# A nanobody against a FeoA-like domain, substitution by substitution

The surface this nanobody covers combines a β-strand with backbone groups open to hydrogen bonding, a helix bearing leucine, methionine and arginine, and a loop containing prolines. It belongs to a bacterial ferrous iron transporter FeoA-like domain-containing protein, of which the sequence may represent one domain.

Target: MKLTELKRGESAKIVKIGKIGELKKRLVDMGVTAGEIIKLERNAPLGDPQEFIVKSTNIAIRKQDAQNIEIEIDG

Starting nanobody: EVQLVESGGGVVQPGGSLRLSCAASGFTFSDAFMYWYRQAAGIERELIASITDLGTPKYVDSVKGRFTISRDNSENTMYLQMNSLRAEDTGLYYCASLPYPGGIAIGPELYWGQGTLVTVSS

The predicted pose of the binder on its target:
């Protein structure tokens, strides 16, 4: 499932980071890679960008990039 | 230093029009999400319109069809065209920005302008 499908307050495990240009290098430099747990903290005003928590850090990622990050939810 | 300066507010009759401007400096304007909020007396500040770094506008239902958000990246300026104004549109209108350098905002917080007053009265 795609990161854009995560509901507010839910956490998921990153499975694959697809093609997102320079953002991929920035995420990797922060230690945000496949296997990391990411939580949707809140949707931004009018739904873009979305605000997440990963590795104890709040980040915002626009939906255009988030749709290329694959996740899985336990259960 | 990030600065957002709103202008264009004033007193207008119902059915009238106003054009608000937000002049931005201190960040790469073309890489920011931009927003208009408004606040009527005694209530919380509400989002009314947004425009992405790519120029895609969105509106809340109460202003859709009457208000138009736009941006001019060459002038570092965002606009709000307000038509068919109603008494309930009276309030302090704020420009807000979410700078988005490098495709991510870390610790995202909005930067705010000081507001421009719009009064719709007979």
């Amino acid at each position: 499932m795609k990161l854009t499908e995560l509901k507010r307050g839910e956490s998921a495990k990153i499975v694959k980071i697809g093609k997102i240009g320079e953002l991929k290098k920035r995420l990797v430099d922060m230690g945000v890679t496949a296997g990391e747990i990411i939580k949707l903290e809140r949707n931004a005003p009018l739904g873009d960008p979305q605000e997440f928590i990963v590795k104890s850090t709040n980040i915002a990622i626009r939906k255009q990039d988030a749709q290329n990050i694959e996740i899985e939810i336990d259960g | 230093e990030v600065q957002l300066v709103e202008s264009g507010g004033g007193v207008v009759q119902p059915g009238g029009s106003l054009r608000l401007s937000c002049a931005a400096s201190g960040f790469t304007f073309s890489d920011a999400f931009m927003y208009w909020y408004r606040q009527a007396a005694g209530i919380e500040r509400e989002l009314i319109a947004s425009i992405t770094d790519l120029g895609t506008p969105k509106y809340v239902d109460s202003v859709k069809g009457r208000f138009t958000i736009s941006r001019d990246n060459s002038e570092n300026t965002m606009y709000l065209q307000m038509n068919s104004l109603r008494a309930e549109d009276t309030g302090l209108y704020y420009c807000a920005s979410l700078p988005y350098p490098g495709g991510i905002a870390i610790g995202p917080e909005l930067y705010w302008g000081q507001g421009t007053l719009v009064t719709v009265s007979s």

Numbering is sequential along each chain and follows no antibody scheme. The binder's CDR3 runs along the target strand T57–I61 and reaches the helix at L23, R26 and M30. Its CDR1, CDR2 and framework cover the target loop P45–P49, and binder D53 forms a salt bridge with target R62.

All structures and outcomes here come from computing and comparing models of the complex, and none is measured. Each step modifies the reference, the best design so far, and is judged against it.

## Step 1: G107Q

Binder G107, in CDR3, makes a backbone-to-backbone hydrogen bond with target N58. With glutamine here, the design is predicted to bind more tightly and becomes the reference. Q107 keeps the same bond and adds no clear contact, so the contacts do not explain the gain.

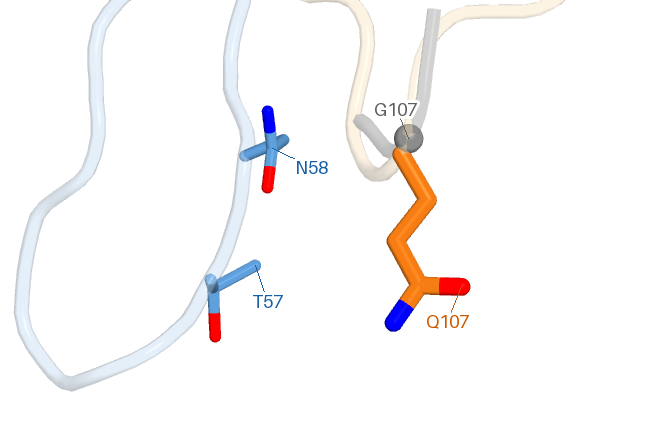
G107Q beside target T57 and N58, with the old side chain in gray, the new one in orange and target residues in blue. In every panel, a dashed line is a polar contact in that particular model; the text counts only contacts that most of the models share.

## Step 2: I106Y/P108L

In CDR3, I106 rests against target M30, while P108 sits on target E51, N58, I59 and A60. The pair is strongly disfavored by the calculation, and the binder cannot be placed reliably. Extra bulk or the loss of proline's rigidity may upset the pairing with the target strand, though neither substitution can be singled out.

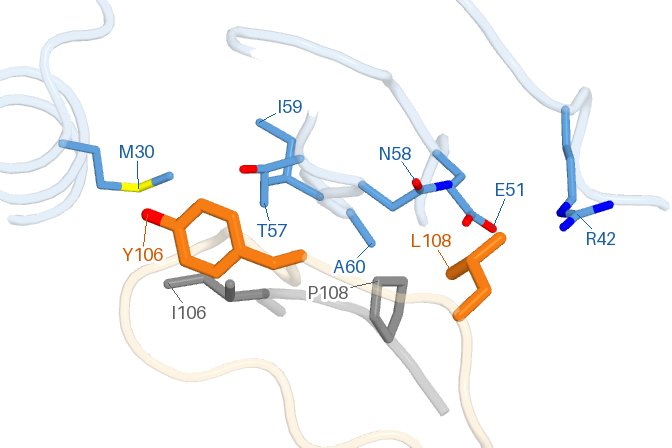
I106Y/P108L laid onto the reference pose, near target M30, E51 and N58–A60.

## Step 3: I104W

Binder I104, also in CDR3, lies between L23 and R26 of the target helix and I59 of its strand. Tryptophan comes out far behind in the prediction. No dependable binding arrangement emerges, which suggests that the indole is too large for the space isoleucine fills.

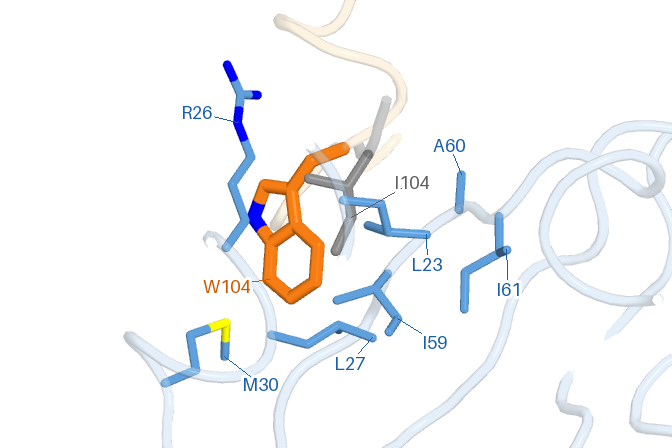
I104W among target L23, R26, L27, M30 and I59.

## Step 4: G102Y/I106Q

CDR3 residue G102 only grazes target L23 and R26, and binder I106 contacts target M30. This variant underperforms badly in silico, and its position on the target is uncertain. Tyrosine may crowd a turn suited to glycine, or glutamine may be too polar a partner for methionine.

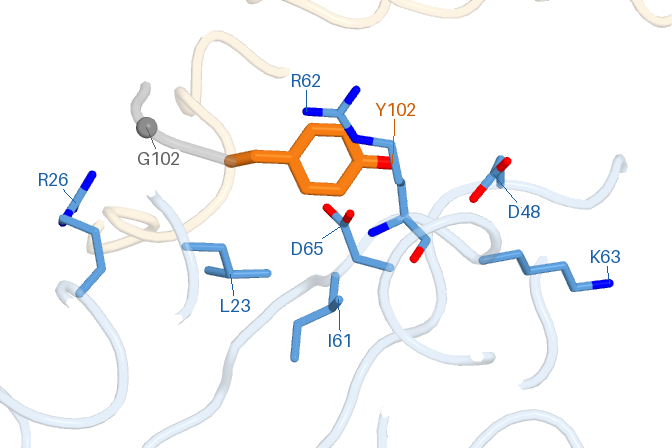
G102Y laid onto the reference pose, near target L23, R26 and R62.

## Step 5: K58E/Y100M

Binder K58, in CDR2, lies against target L46 and hydrogen-bonds to its backbone. In CDR3, Y100 touches target P49, I61 and R62 and bonds to the R62 backbone. The double substitution is predicted to bind much more tightly, and both changes join Q107 in the reference.

Both hydrogen bonds disappear. E58 still touches target L46, M100 keeps target P49 and I61, and binder F33 now reaches target R62. Flexible methionine may fit this nonpolar patch better, or the charge reversal may help; their shares are not separated.

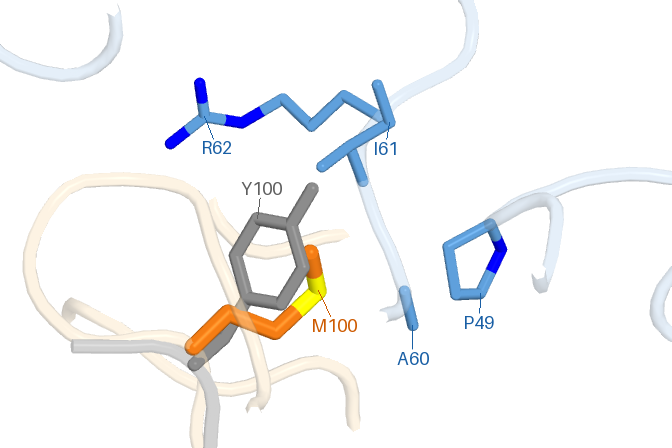
Y100M beside target P49, A60, I61 and R62.

## Step 6: M100W

Binder M100 nestles against target P49 and I61. Tryptophan in its place is predicted to be highly damaging. Yet W100 keeps both partners and adds target A60 and R62, while the backbone of binder G102 gains a hydrogen bond to target R26. The large, rigid ring may strain the fit: touching more of the target need not improve a design.

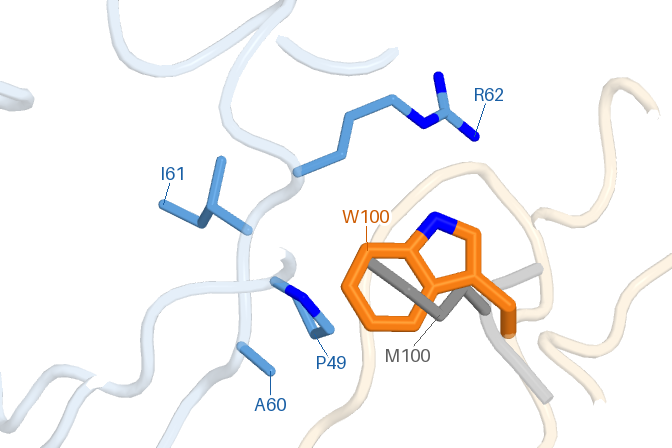
M100W with target P49 and A60–R62.

## Step 7: L54G/Q107G

L54, in CDR2, brushes target Q64, and binder Q107 holds the backbone bond to target N58. Two glycines are predicted to be tolerated, with no clear change, so the reference stands. G54 has no lasting contact, and G107 keeps the bond. Since this reverses step 1, glutamine's advantage may depend on context, or L54G may offset its loss.

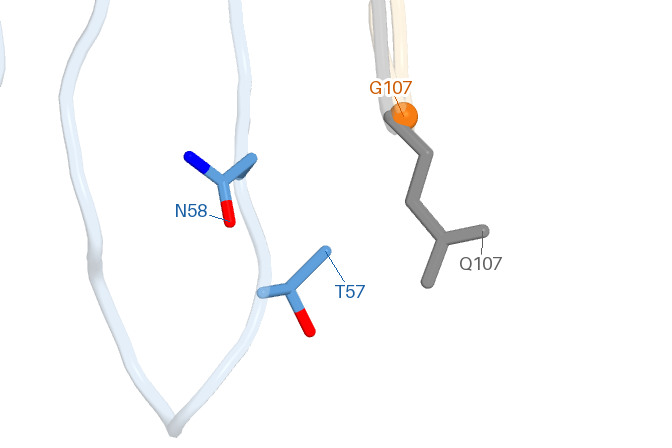
Q107G next to target T57 and N58.

## Step 8: P108W

Binder P108 covers target E51 and N58–A60. The calculation heavily disfavors tryptophan here. W108 retains target E51 and A60 but trades N58 and I59 for A44 and P49. Proline's compact ring probably fits the strand closely and steadies CDR3 in a way the indole cannot.

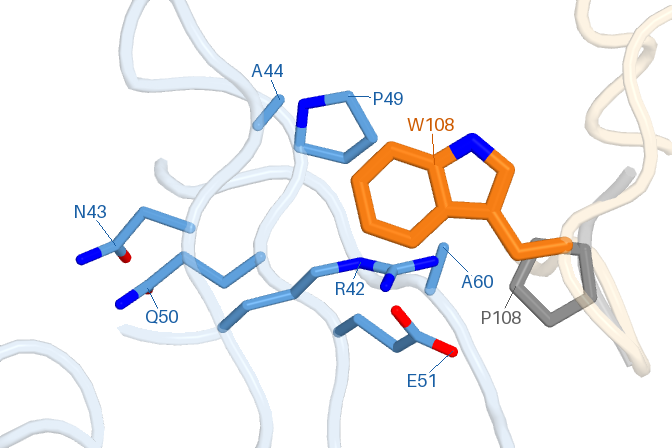
P108W among target A44, P49, E51 and A60.

## Step 9: E58Y

Binder E58 leans on target L46. The tyrosine variant is predicted to bind more weakly. Y58 touches target D48 as well as L46, and binder M100 extends to target A60 and R62. These added contacts offer no clear reason for the preference for glutamate.

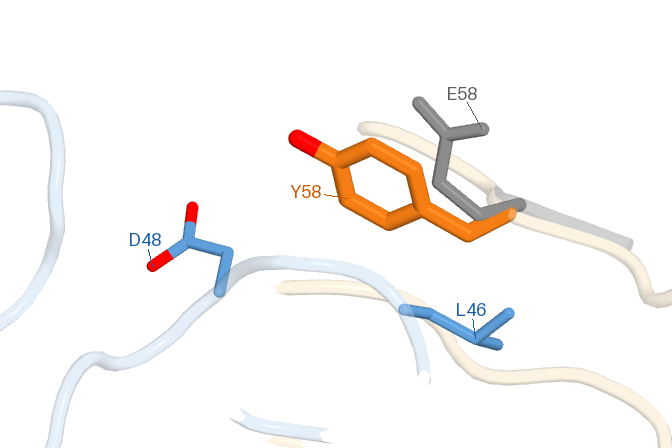
E58Y beside target L46 and D48.

## Step 10: G103Y/I104E

In CDR3, G103 lightly skirts target L23, A60–R62 and D65, while I104 occupies the site formed by target L23, R26 and I59. Together the substitutions come out far behind in the prediction.

The binder shifts. Y103 takes over isoleucine's partners, touches target E22 and hydrogen-bonds to target R62, while E104 scarcely reaches target A60. Binder Y35 and L54 gain contacts, but E58, M100 and P101 lose theirs with target L46, I61 and R26, respectively. A charge at a largely nonpolar site, the bulk next door, or both could drive the rearrangement.

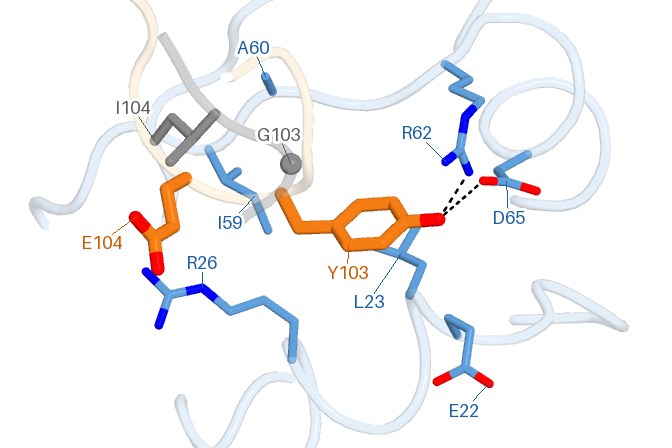
G103Y/I104E with the old binder laid onto the new pose, near target E22, L23, R26, I59 and R62.

## Step 11: Q107R

Binder Q107 meets target N58 through its main chain. Arginine comes out level in the prediction and is not carried forward. The hydrogen bond persists, as expected for an interaction that needs no particular side chain.

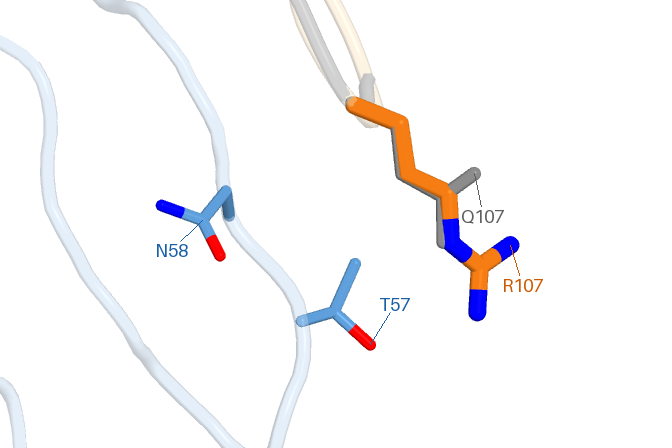
Q107R alongside target T57 and N58.

## Step 12: F33R/M100Q

F33, in CDR1, lies on target D48, P49 and R62, and binder M100 on target P49 and I61. The variant severely underperforms in silico, with no trustworthy placement on the target. Both substitutions put polar groups around target P49, and R33 could also repel target R62. Either change may be responsible.

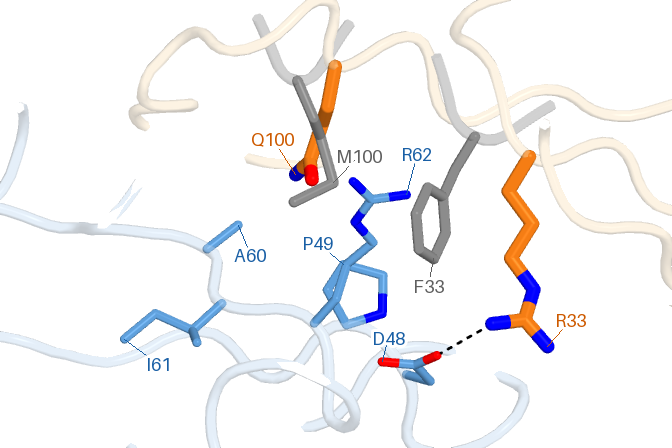
F33R/M100Q with target D48, P49, I61 and R62.

## Step 13: S50V/L54T

These CDR2 residues are peripheral: S50 just reaches target L46, and L54 target Q64. The pair is predicted to be neutral, leaving the reference in place. V50 settles against target L46, T54 makes no consistent contact, and binder M100 picks up target R62. Added packing at this rim apparently matters little, unless opposing effects cancel.

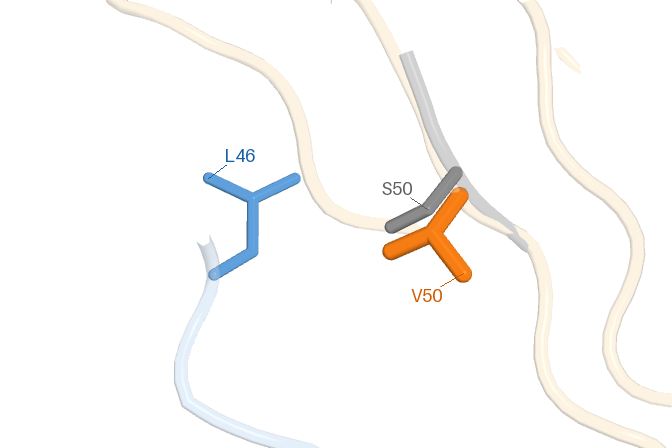
S50V next to target L46.

## Step 14: P108Y

Tyrosine replaces the binder proline that sits over target E51, N58, I59 and A60. This design is predicted to bind far more weakly. Like tryptophan, Y108 reaches target P49 and gives up N58 and I59, supporting the inference that large rings fit this part of the strand poorly.

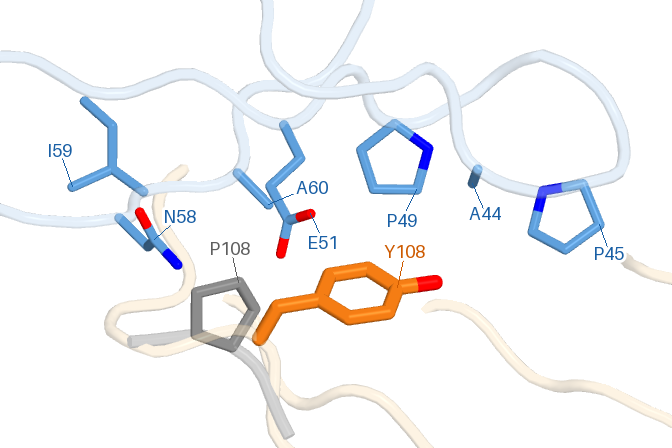
P108Y among target P49, E51 and N58–A60.

## Step 15: Y35E/Q107L

In the reference, CDR1 residue Y35 has only glancing contact with target D48 and P49, and binder Q107 pairs with the backbone of target N58. The combination is strongly disfavored by the calculation.

E35 has no stable contact with the target. L107 keeps the backbone bond and adds target T57, and binder M100 gains target A60 and R62. Because position 107 accepts other residues, Y35E is the likelier cause, perhaps by placing an acid near target D48, but it is not tested alone.

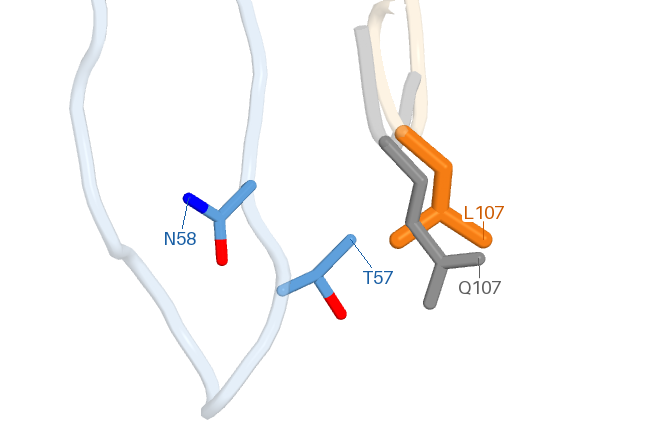
Q107L beside target T57 and N58.

## Step 16: I104G

This substitution removes the binder side chain lodged among target L23, R26 and I59. Glycine underperforms in silico, though less severely than tryptophan. The G104 backbone bonds to target R26, binder G103 bonds to the backbone of target R62, and M100 adds target A60 and R62. These gains seem not to make up for the lost hydrophobic packing.

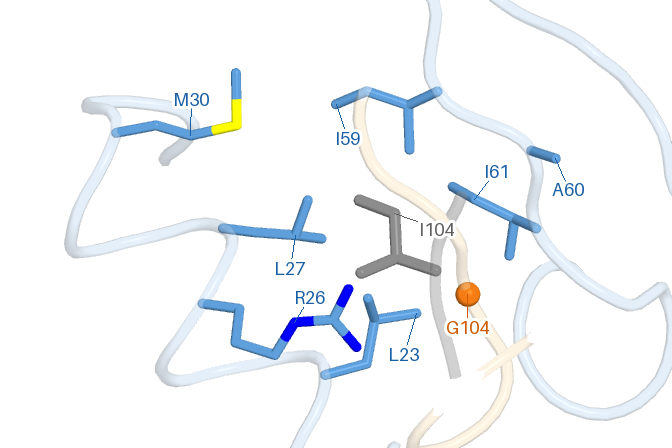
I104G with target L23, R26, L27, M30 and I59.

## Step 17: F33L/G102T

Binder F33 spans target D48, P49 and R62, while binder G102 sits at the fringe of target E22, L23 and R26. The pair comes out behind in the prediction.

L33 loses target R62, whereas T102 both touches and hydrogen-bonds to target R26. Binder Y35 gains a bond to the backbone of target D48, and M100 reaches target A60 and R62. Losing the aromatic ring or glycine's flexibility may outweigh these additions.

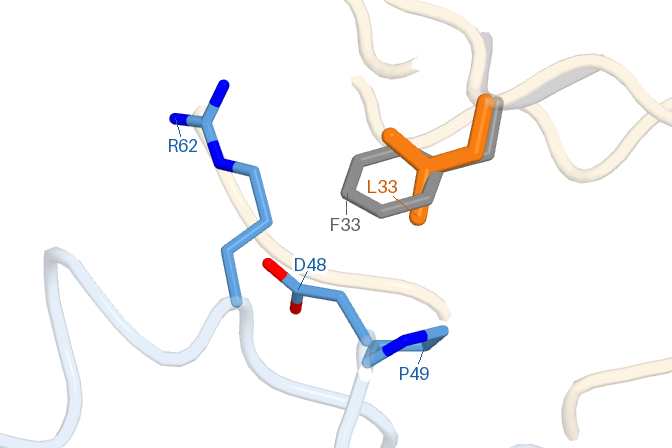
F33L beside target D48, P49 and R62.

## The resulting design: K58E/Y100M/G107Q

The best design of the series is the reference set in step 5: EVQLVESGGGVVQPGGSLRLSCAASGFTFSDAFMYWYRQAAGIERELIASITDLGTPEYVDSVKGRFTISRDNSENTMYLQMNSLRAEDTGLYYCASLPMPGGIAIQPELYWGQGTLVTVSS

It is predicted to bind much more tightly than the start, with moderate confidence in the modelled interface.

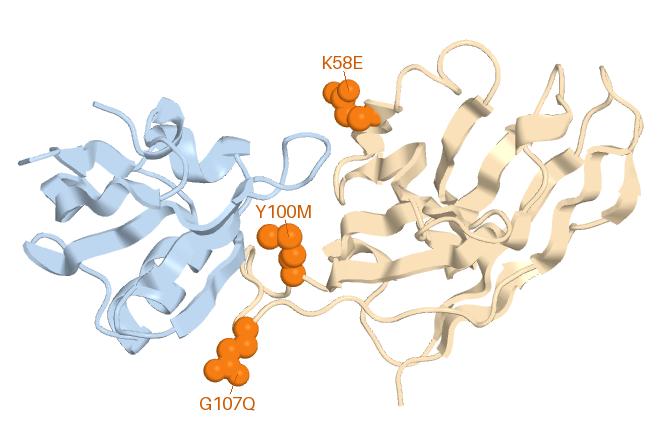
The whole final complex, with the target in pale blue, the binder in pale orange and side chains that differ from the start as orange spheres.

## What this target wants from a binder

The predictions favor a CDR3 that pairs with the target strand through its backbone, binder A105 with target A60 and binder Q107 with target N58, surrounded by nonpolar side chains of moderate size. Single substitutions give the firmest evidence. Isoleucine at 104 suits the space between the target helix and strand better than glycine or tryptophan, proline at 108 beats large aromatics, and methionine at 100 beats tryptophan against target P49 and I61. Glutamate at binder position 58 is preferred to tyrosine, for unclear reasons.

Paired substitutions suggest, less firmly, keeping aromatic F33 and Y35, flexible G102 and G103, and nonpolar I106 against target M30. Binder L47 and L98 on the target loop, the D53 salt bridge and the P101 backbone bond to target R26 also form part of the modelled interface, but are never varied. Binder positions 50, 54 and 107 appear the most permissive.

The calculations disfavor tryptophan at 100, 104 or 108, an emptied site at 104, and variants that bring polar or charged groups onto the nonpolar patches. Several such designs gain contacts and still fall behind, so fit appears to matter more here than the amount of contact.